Side-chain replacements in a minibinder against a ferredoxin subunit

The target is the ferredoxin subunit of nitrite reductase and ring-hydroxylating dioxygenase from Nitrososphaeraceae.

Target sequence: MAGEARGFQKVANKGDLKEGGLLGVEVEGNKIVLALVEGKVYAMDAVCSHEGGPLEEGELMGHDLKCPWHYALFDVRSGKVSDATVWATDQKSYPVQVDQSTGDILVNLGGGAATTSTA

Starting binder sequence: SPEEEGLAIMREYLEALKVITKAGDKKGIKELMKPFMKALKLAGPLSNEAFLIAQEFKRVLKDAGYKDEVLELHDEYMRAVHEEKRRRQ

Predicted starting complex, target first:
């Protein structure tokens, strides 16, 4: 619990998001898109690296998020741009925790501190 | 259906592309792109299955070093998408 609270902040609740759904949130001036895929929540920048398209208005196809403007494709698990999307670059992704007691979705916006481990 | 016909043709050109890129035939690659896009428009530019086939077509081009051709194809694809959206207004 303590390690999960460090640098993490509530941005939404799991009740706000459906399987296969996207939710745009703004946290500390950063536009973030949340994606729920196979019961897990992922977070990355919502502003498409190509020309700023709103990724929360895109389409999830498995773990791949398609930008609605020019069809740039990103893996929500890592923010990595697809190999075929040669006109865009990786999206910044963020660690996510879901508080099981409340359903709260917590995101860590810390620079370079994207860790997968909590003890 | 026109969608299924277009998708089948796209898949045939994808397989042809794989052969031609292994041979290094740049002129042949350019010649495949036009009928591929025609088939995509027949399938429907808003079709998710057409999108997935086009992604693979672009990946094959990119892996073979034809990045300019990926961009050319993508530009034409987006024009078709935007035109179809406008037509539906």
């Amino acid at each position: 619990m303590a390690g999960e609270a460090r640098g993490f902040q509530k941005v939404a609740n799991k009740g706000d998001l459906k399987e296969g759904g996207l939710l745009g949130v703004e946290v500390e001036g950063n536009k973030i898109v949340l994606a729920l895929v196979e019961g897990k929540v992922y977070a990355m920048d919502a502003v498409c690296s190509h020309e700023g398209g709103p990724l929360e208005e895109g389409e999830l196809m498995g773990h791949d998020l398609k930008c609605p403007w020019h069809y740039a494709l990103f893996d929500v698990r890592s923010g990595k741009v697809s190999d075929a999307t040669v006109w865009a670059t990786d999206q910044k992704s963020y660690p996510v925790q879901v508080d099981q007691s409340t359903g709260d979705i917590l995101v860590n916006l810390g620079g370079g501190a994207a860790t997968t481990s909590t003890a | 259906s026109p969608e299924e016909e277009g998708l089948a043709i796209m898949r045939e050109y994808l397989e042809a592309l794989k052969v031609i890129t292994k041979a290094g035939d740049k002129k042949g690659i350019k010649e495949l792109m036009k009928p591929f896009m025609k088939a995509l428009k027949l399938a429907g530019p808003l079709s998710n299955e057409a999108f997935l086939i086009a992604q693979e077509f672009k990946r094959v081009l990119k892996d073979a070093g034809y990045k300019d051709e990926v961009l050319e194809l993508h530009d034409e694809y987006m024009r078709a998408v935007h035109e179809e959206k406008r037509r539906r207004q």

All structures and outcomes below are computed predictions, and none has been tested by experiment.

The first variant, containing proline in place of Gly44 and lysine in place of Leu71, is predicted to bind far more loosely than the starting binder, our initial baseline. No reliable bound arrangement emerges. In the baseline, Gly44 lies in a loop without lasting target contact, while Leu71, in helix 4, rests against the target's Val86 and Trp87. A charge may suit that nonpolar patch poorly, or proline may distort the loop; the pair cannot tell us which.

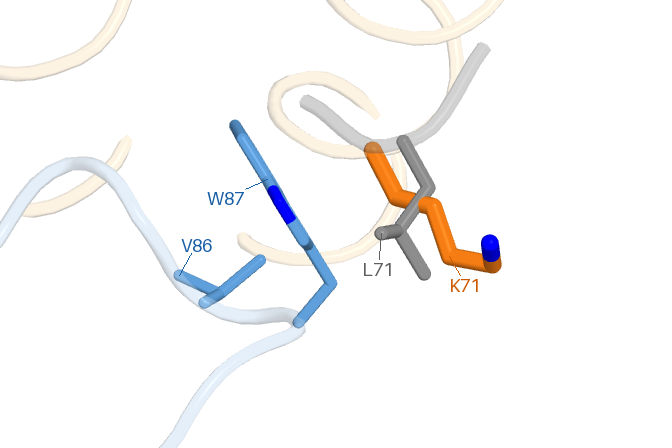
Lysine in place of binder Leu71 near target Val86 and Trp87, with the old side chain gray, the new one orange and target residues blue. Each close-up shows one of several predicted models, with close polar atoms joined by dashes; the discussion ignores those that don't recur across predictions.

A variant with arginine in place of Gln55 and leucine in place of Met78 gives a predicted loss of affinity. In helix 3, Gln55 only grazes the target's Leu73, Ser82, Ala84 and Thr85, whereas arginine lies against Leu73 and forms a salt bridge with target Asp64. In helix 4, leucine keeps methionine's partners, target His70 and Tyr71. These contacts do not explain the loss, but they show that a new salt bridge is no guarantee of improvement.

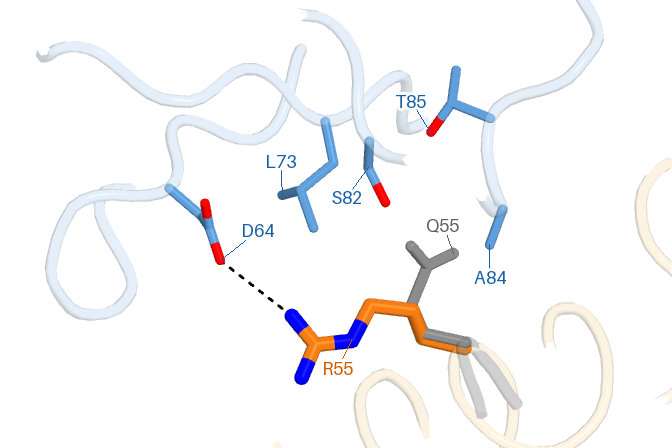
Arginine in place of binder Gln55, with target Asp64, Leu73, Ser82, Ala84 and Thr85.

Two changes are made to helix 3: glutamine in place of Phe51 and tyrosine in place of Arg59. The predicted outcome is a steep decline in binding, and the complex cannot be modelled with confidence. Phe51 had covered the target's Met61, Lys66, Tyr71 and Leu73, while Arg59 merely brushed target Asp83 and Ala84. Losing the ring is the likelier cause, although this variant does not isolate it.

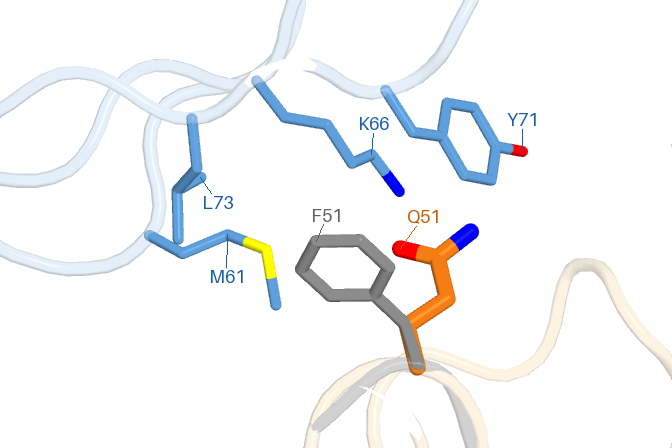
Glutamine in place of binder Phe51, laid onto the baseline's pose, with target Met61, Lys66, Tyr71 and Leu73.

Putting arginine in place of Asp63 should make binding tighter. The aspartate, in helix 3, has no steady partner on the target. Arginine forms a salt bridge with target Asp83, and the binder's Lys62 now also lies against that residue. A long, positive side chain plausibly suits this acidic loop better than a short, negative one. This variant becomes the baseline.

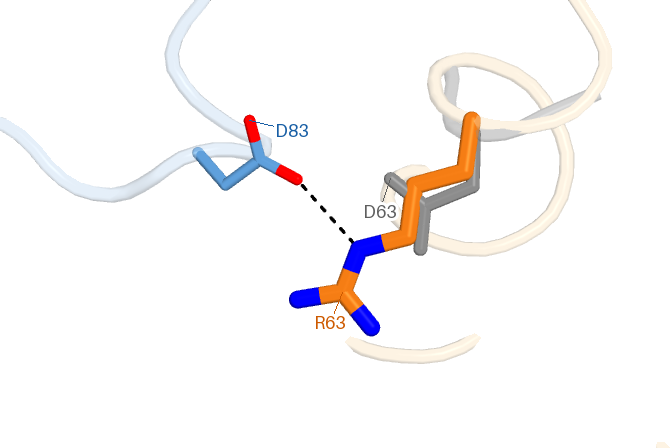
Arginine in place of binder Asp63, with target Asp83.

Alanine in place of Val81, when introduced into the baseline, shifts predicted binding very unfavorably. Valine, in helix 4, sits against the target's Tyr71, which alanine scarcely reaches. The missing methyl groups probably leave a gap beside the ring, so even a small side chain can matter greatly.

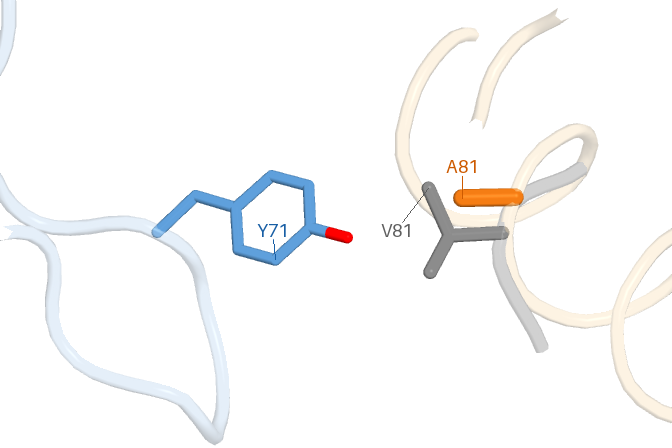
Alanine in place of binder Val81, with target Tyr71.

The modelled complex suggests that leucine in place of Ala54, together with alanine in place of Lys62, tightens binding. Both lie in helix 3, and position 54 has no lasting target contact before or after. Alanine gives up lysine's salt bridge to target Asp83 and most of its contact with Asp83 and Val86. Elsewhere, binder Gln55 settles against target Leu73 and Ala84, binder Lys58 meets Ala84, and binder Asn48 loses its hydrogen bond to target Lys66. The helix may be seated better, though neither replacement can be credited alone. Both enter the baseline.

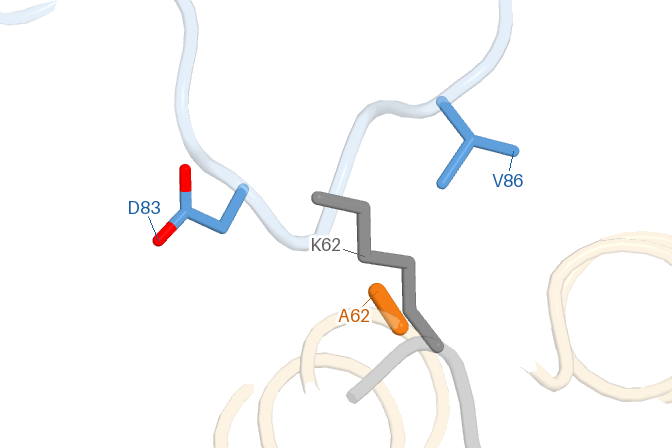
Alanine in place of binder Lys62, with target Asp83 and Val86.

The sequence containing methionine in place of Arg59 is predicted to bind about as tightly as the baseline. Methionine keeps arginine's contact with target Ala84 and adds Asp83, while binder Lys58 reaches target Trp87. The positive charge at 59 seems dispensable, but the extra contacts bring no clear benefit, and arginine stays.

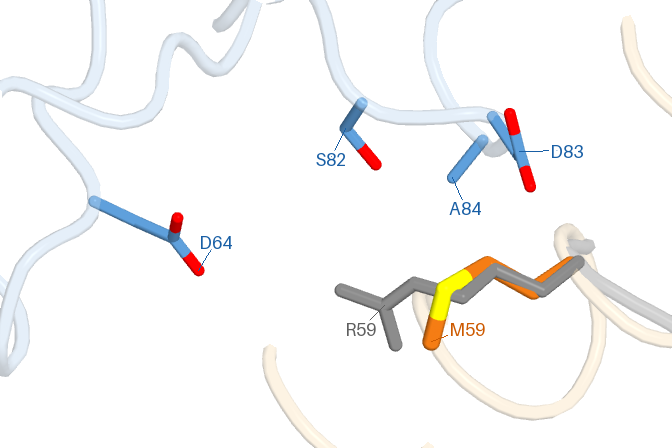
Methionine in place of binder Arg59, with target Asp64, Ser82, Asp83 and Ala84.

Tryptophan in place of Met78 leads to a large predicted loss of affinity. Methionine fits against the target's His70 and Tyr71; tryptophan touches Trp69 and His70 and leaves Tyr71. The rigid double ring is probably too bulky for the space that flexible methionine occupies.

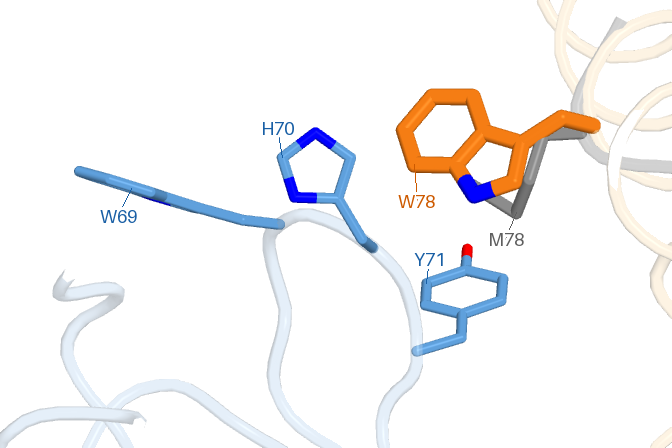
Tryptophan in place of binder Met78, with target Trp69, His70 and Tyr71.

A change is made to helix 4: arginine in place of Lys85. The predicted outcome for binding is essentially no change. Both side chains hydrogen bond to the target's Tyr71, so either long donor appears to serve. The baseline keeps lysine.

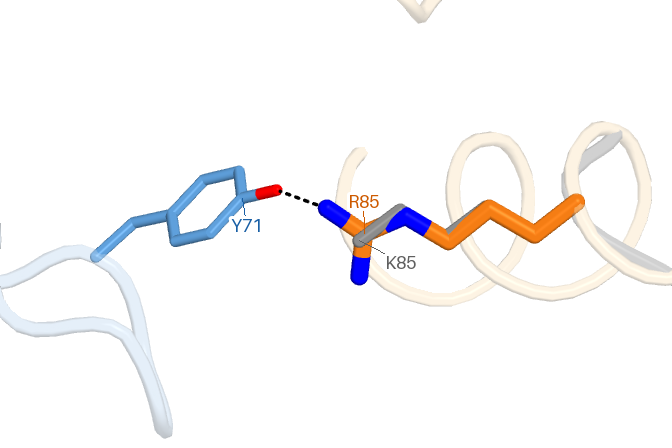
Arginine in place of binder Lys85, with target Tyr71.

Putting proline in place of Lys58 should make binding much weaker. Proline touches target Ala84 as lysine does, but binder Gln55 loses its contact with that residue. Proline lacks the amide hydrogen needed for helical hydrogen bonding, so the likely cost is a distorted helix 3.

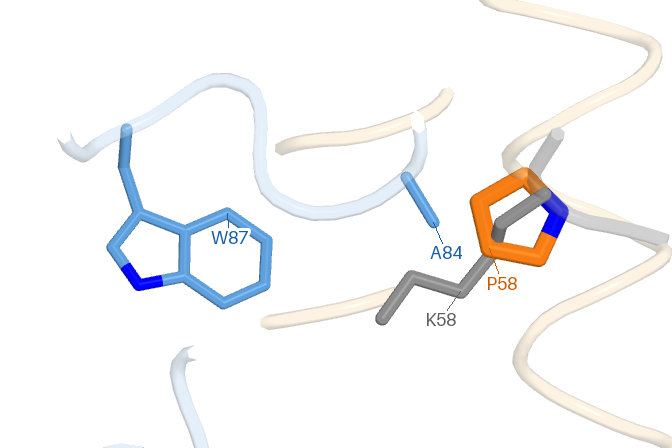
Proline in place of binder Lys58, with target Ala84 and Trp87.

Proline in place of Val70, when set into the baseline, moves predicted binding sharply for the worse. Contact with target Val86 survives at this position, and binder Lys58 gains a hydrogen bond to the backbone of target Ala84. However, binder Arg59 lets go of Ala84 and binder Lys67 of Val86. Proline probably disturbs helix 4, with effects that spread beyond its own site.

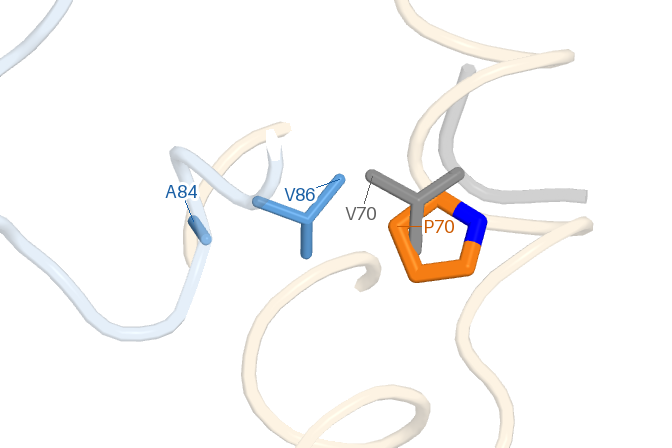
Proline in place of binder Val70, with target Ala84 and Val86.

The modelled complex suggests that phenylalanine in place of Lys58 tightens binding relative to the baseline. Lysine rests on target Ala84, whereas phenylalanine spans Ala84 and Trp87. Lysine also reached Trp87 in the Met59 variant without a gain, so the advantage probably comes from the broad, nonpolar face of the ring. The replacement is carried forward.

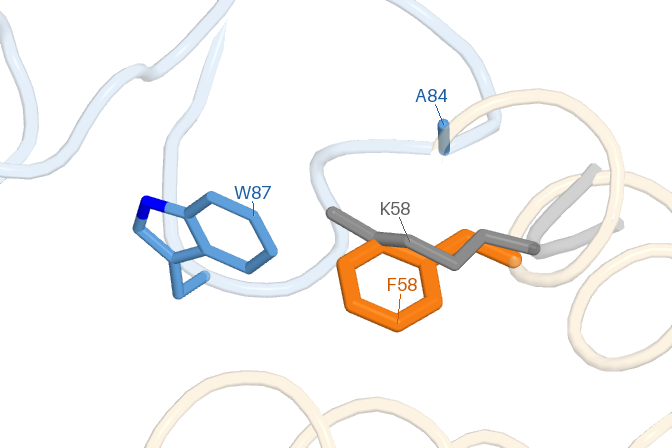
Phenylalanine in place of binder Lys58, with target Ala84 and Trp87.

The sequence containing isoleucine in place of Val70 is expected to bind with roughly unchanged tightness. Both branched side chains lie against target Val86, and the extra carbon finds no new partner. Valine remains.

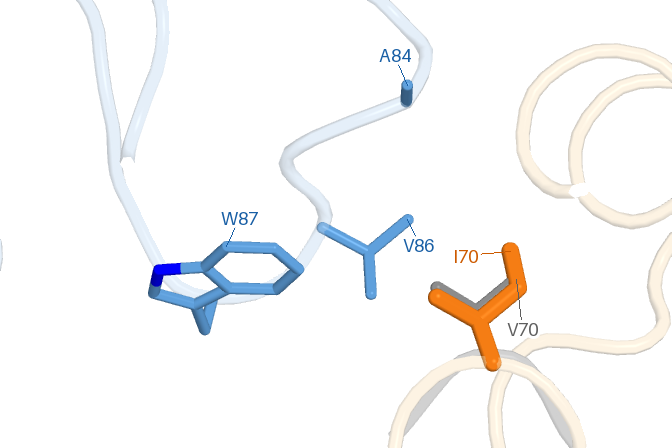
Isoleucine in place of binder Val70, with target Ala84, Val86 and Trp87.

A variant with glutamate in place of Leu46 and aspartate in place of Asn48 comes out about level in predicted affinity. The glutamate, in a loop, grazes target Tyr71, where leucine made no steady contact. The aspartate, in helix 3, keeps asparagine's contact with target Met61 but brings a negative charge near target Glu59. Binder Lys85 also loses its hydrogen bond to Tyr71. These apparent costs are either small or offset, and neither replacement is kept.

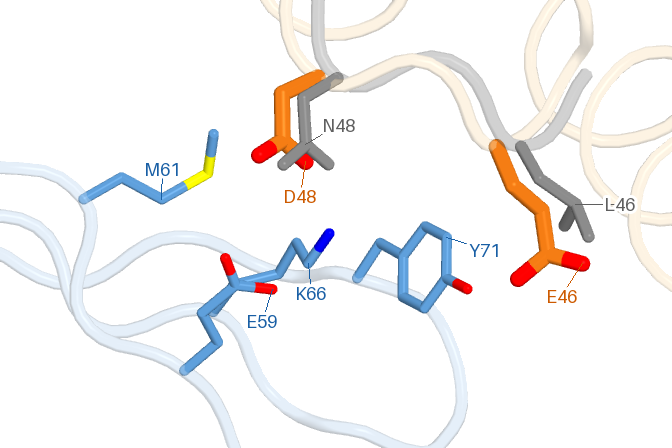
Aspartate in place of binder Asn48 and glutamate in place of binder Leu46, with target Glu59, Met61, Lys66 and Tyr71.

Another change is made to the binder: leucine in place of Phe51. The predicted outcome is a large decline in binding. Leucine retains target Tyr71 but loses Met61, Lys66 and Leu73. Binder Arg59 gains a hydrogen bond to target Ser82, while binder Lys85 loses its bond to Tyr71. Being nonpolar is apparently not enough at 51: the site seems to need the ring's breadth, which also fits the earlier result with glutamine.

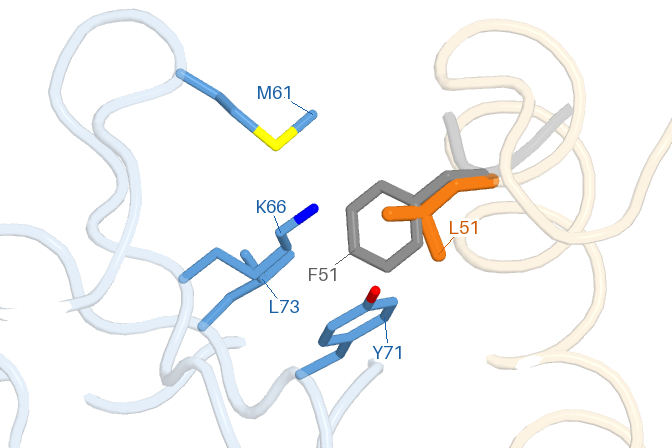
Leucine in place of binder Phe51, with target Met61, Lys66, Tyr71 and Leu73.

Putting tyrosine in place of Phe58 should make binding little different. Either ring covers the target's Ala84 and Trp87, and the hydroxyl adds no new interaction with the target. Phenylalanine stays.

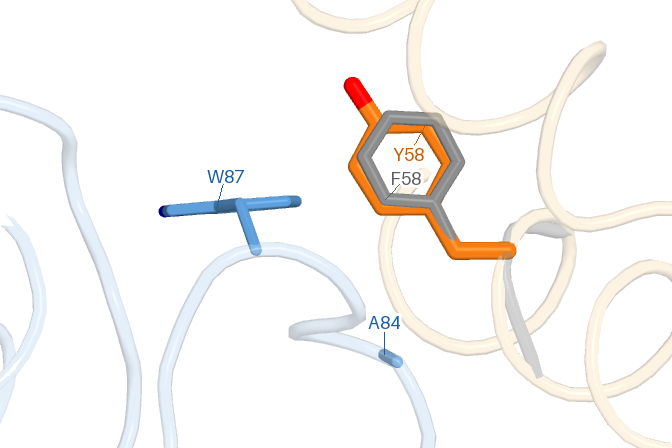
Tyrosine in place of binder Phe58, with target Ala84 and Trp87.

The best design overall therefore carries leucine in place of Ala54, phenylalanine in place of Lys58, alanine in place of Lys62 and arginine in place of Asp63. It is predicted to bind far better than the starting binder, with a confidently modelled interface.

Final binder sequence: SPEEEGLAIMREYLEALKVITKAGDKKGIKELMKPFMKALKLAGPLSNEAFLILQEFFRVLARAGYKDEVLELHDEYMRAVHEEKRRRQ

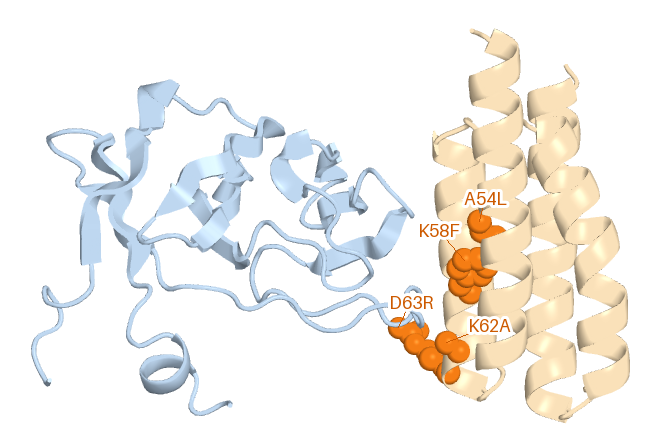
The whole final complex, with the target pale blue, the binder pale orange and side chains that differ from the start as orange spheres.

For this target, the predictions favor close nonpolar packing from binder helices 3 and 4. Around the target's Met61, Tyr71 and Leu73, they favor phenylalanine at binder position 51, valine over alanine at 81 and flexible methionine over tryptophan at 78. Binder Asn48, Leu52, Gln55 and Tyr77 complete this patch, though none was varied alone, and lysine or arginine at 85 can hydrogen bond to Tyr71.

Along the target loop from Asp83 to Trp87, the predictions favor an aromatic ring at binder position 58, arginine at 63 to pair with Asp83, and valine or isoleucine at 70. Binder Lys67, Leu71 and His74 also rest on this loop, and position 59 accepts arginine or methionine. Leu54 and Ala62 are supported only as a pair. The predictions disfavor proline within the contacting helices, smaller side chains at 51 and 81, a bulky ring at 78 and, less certainly, a charge at 71.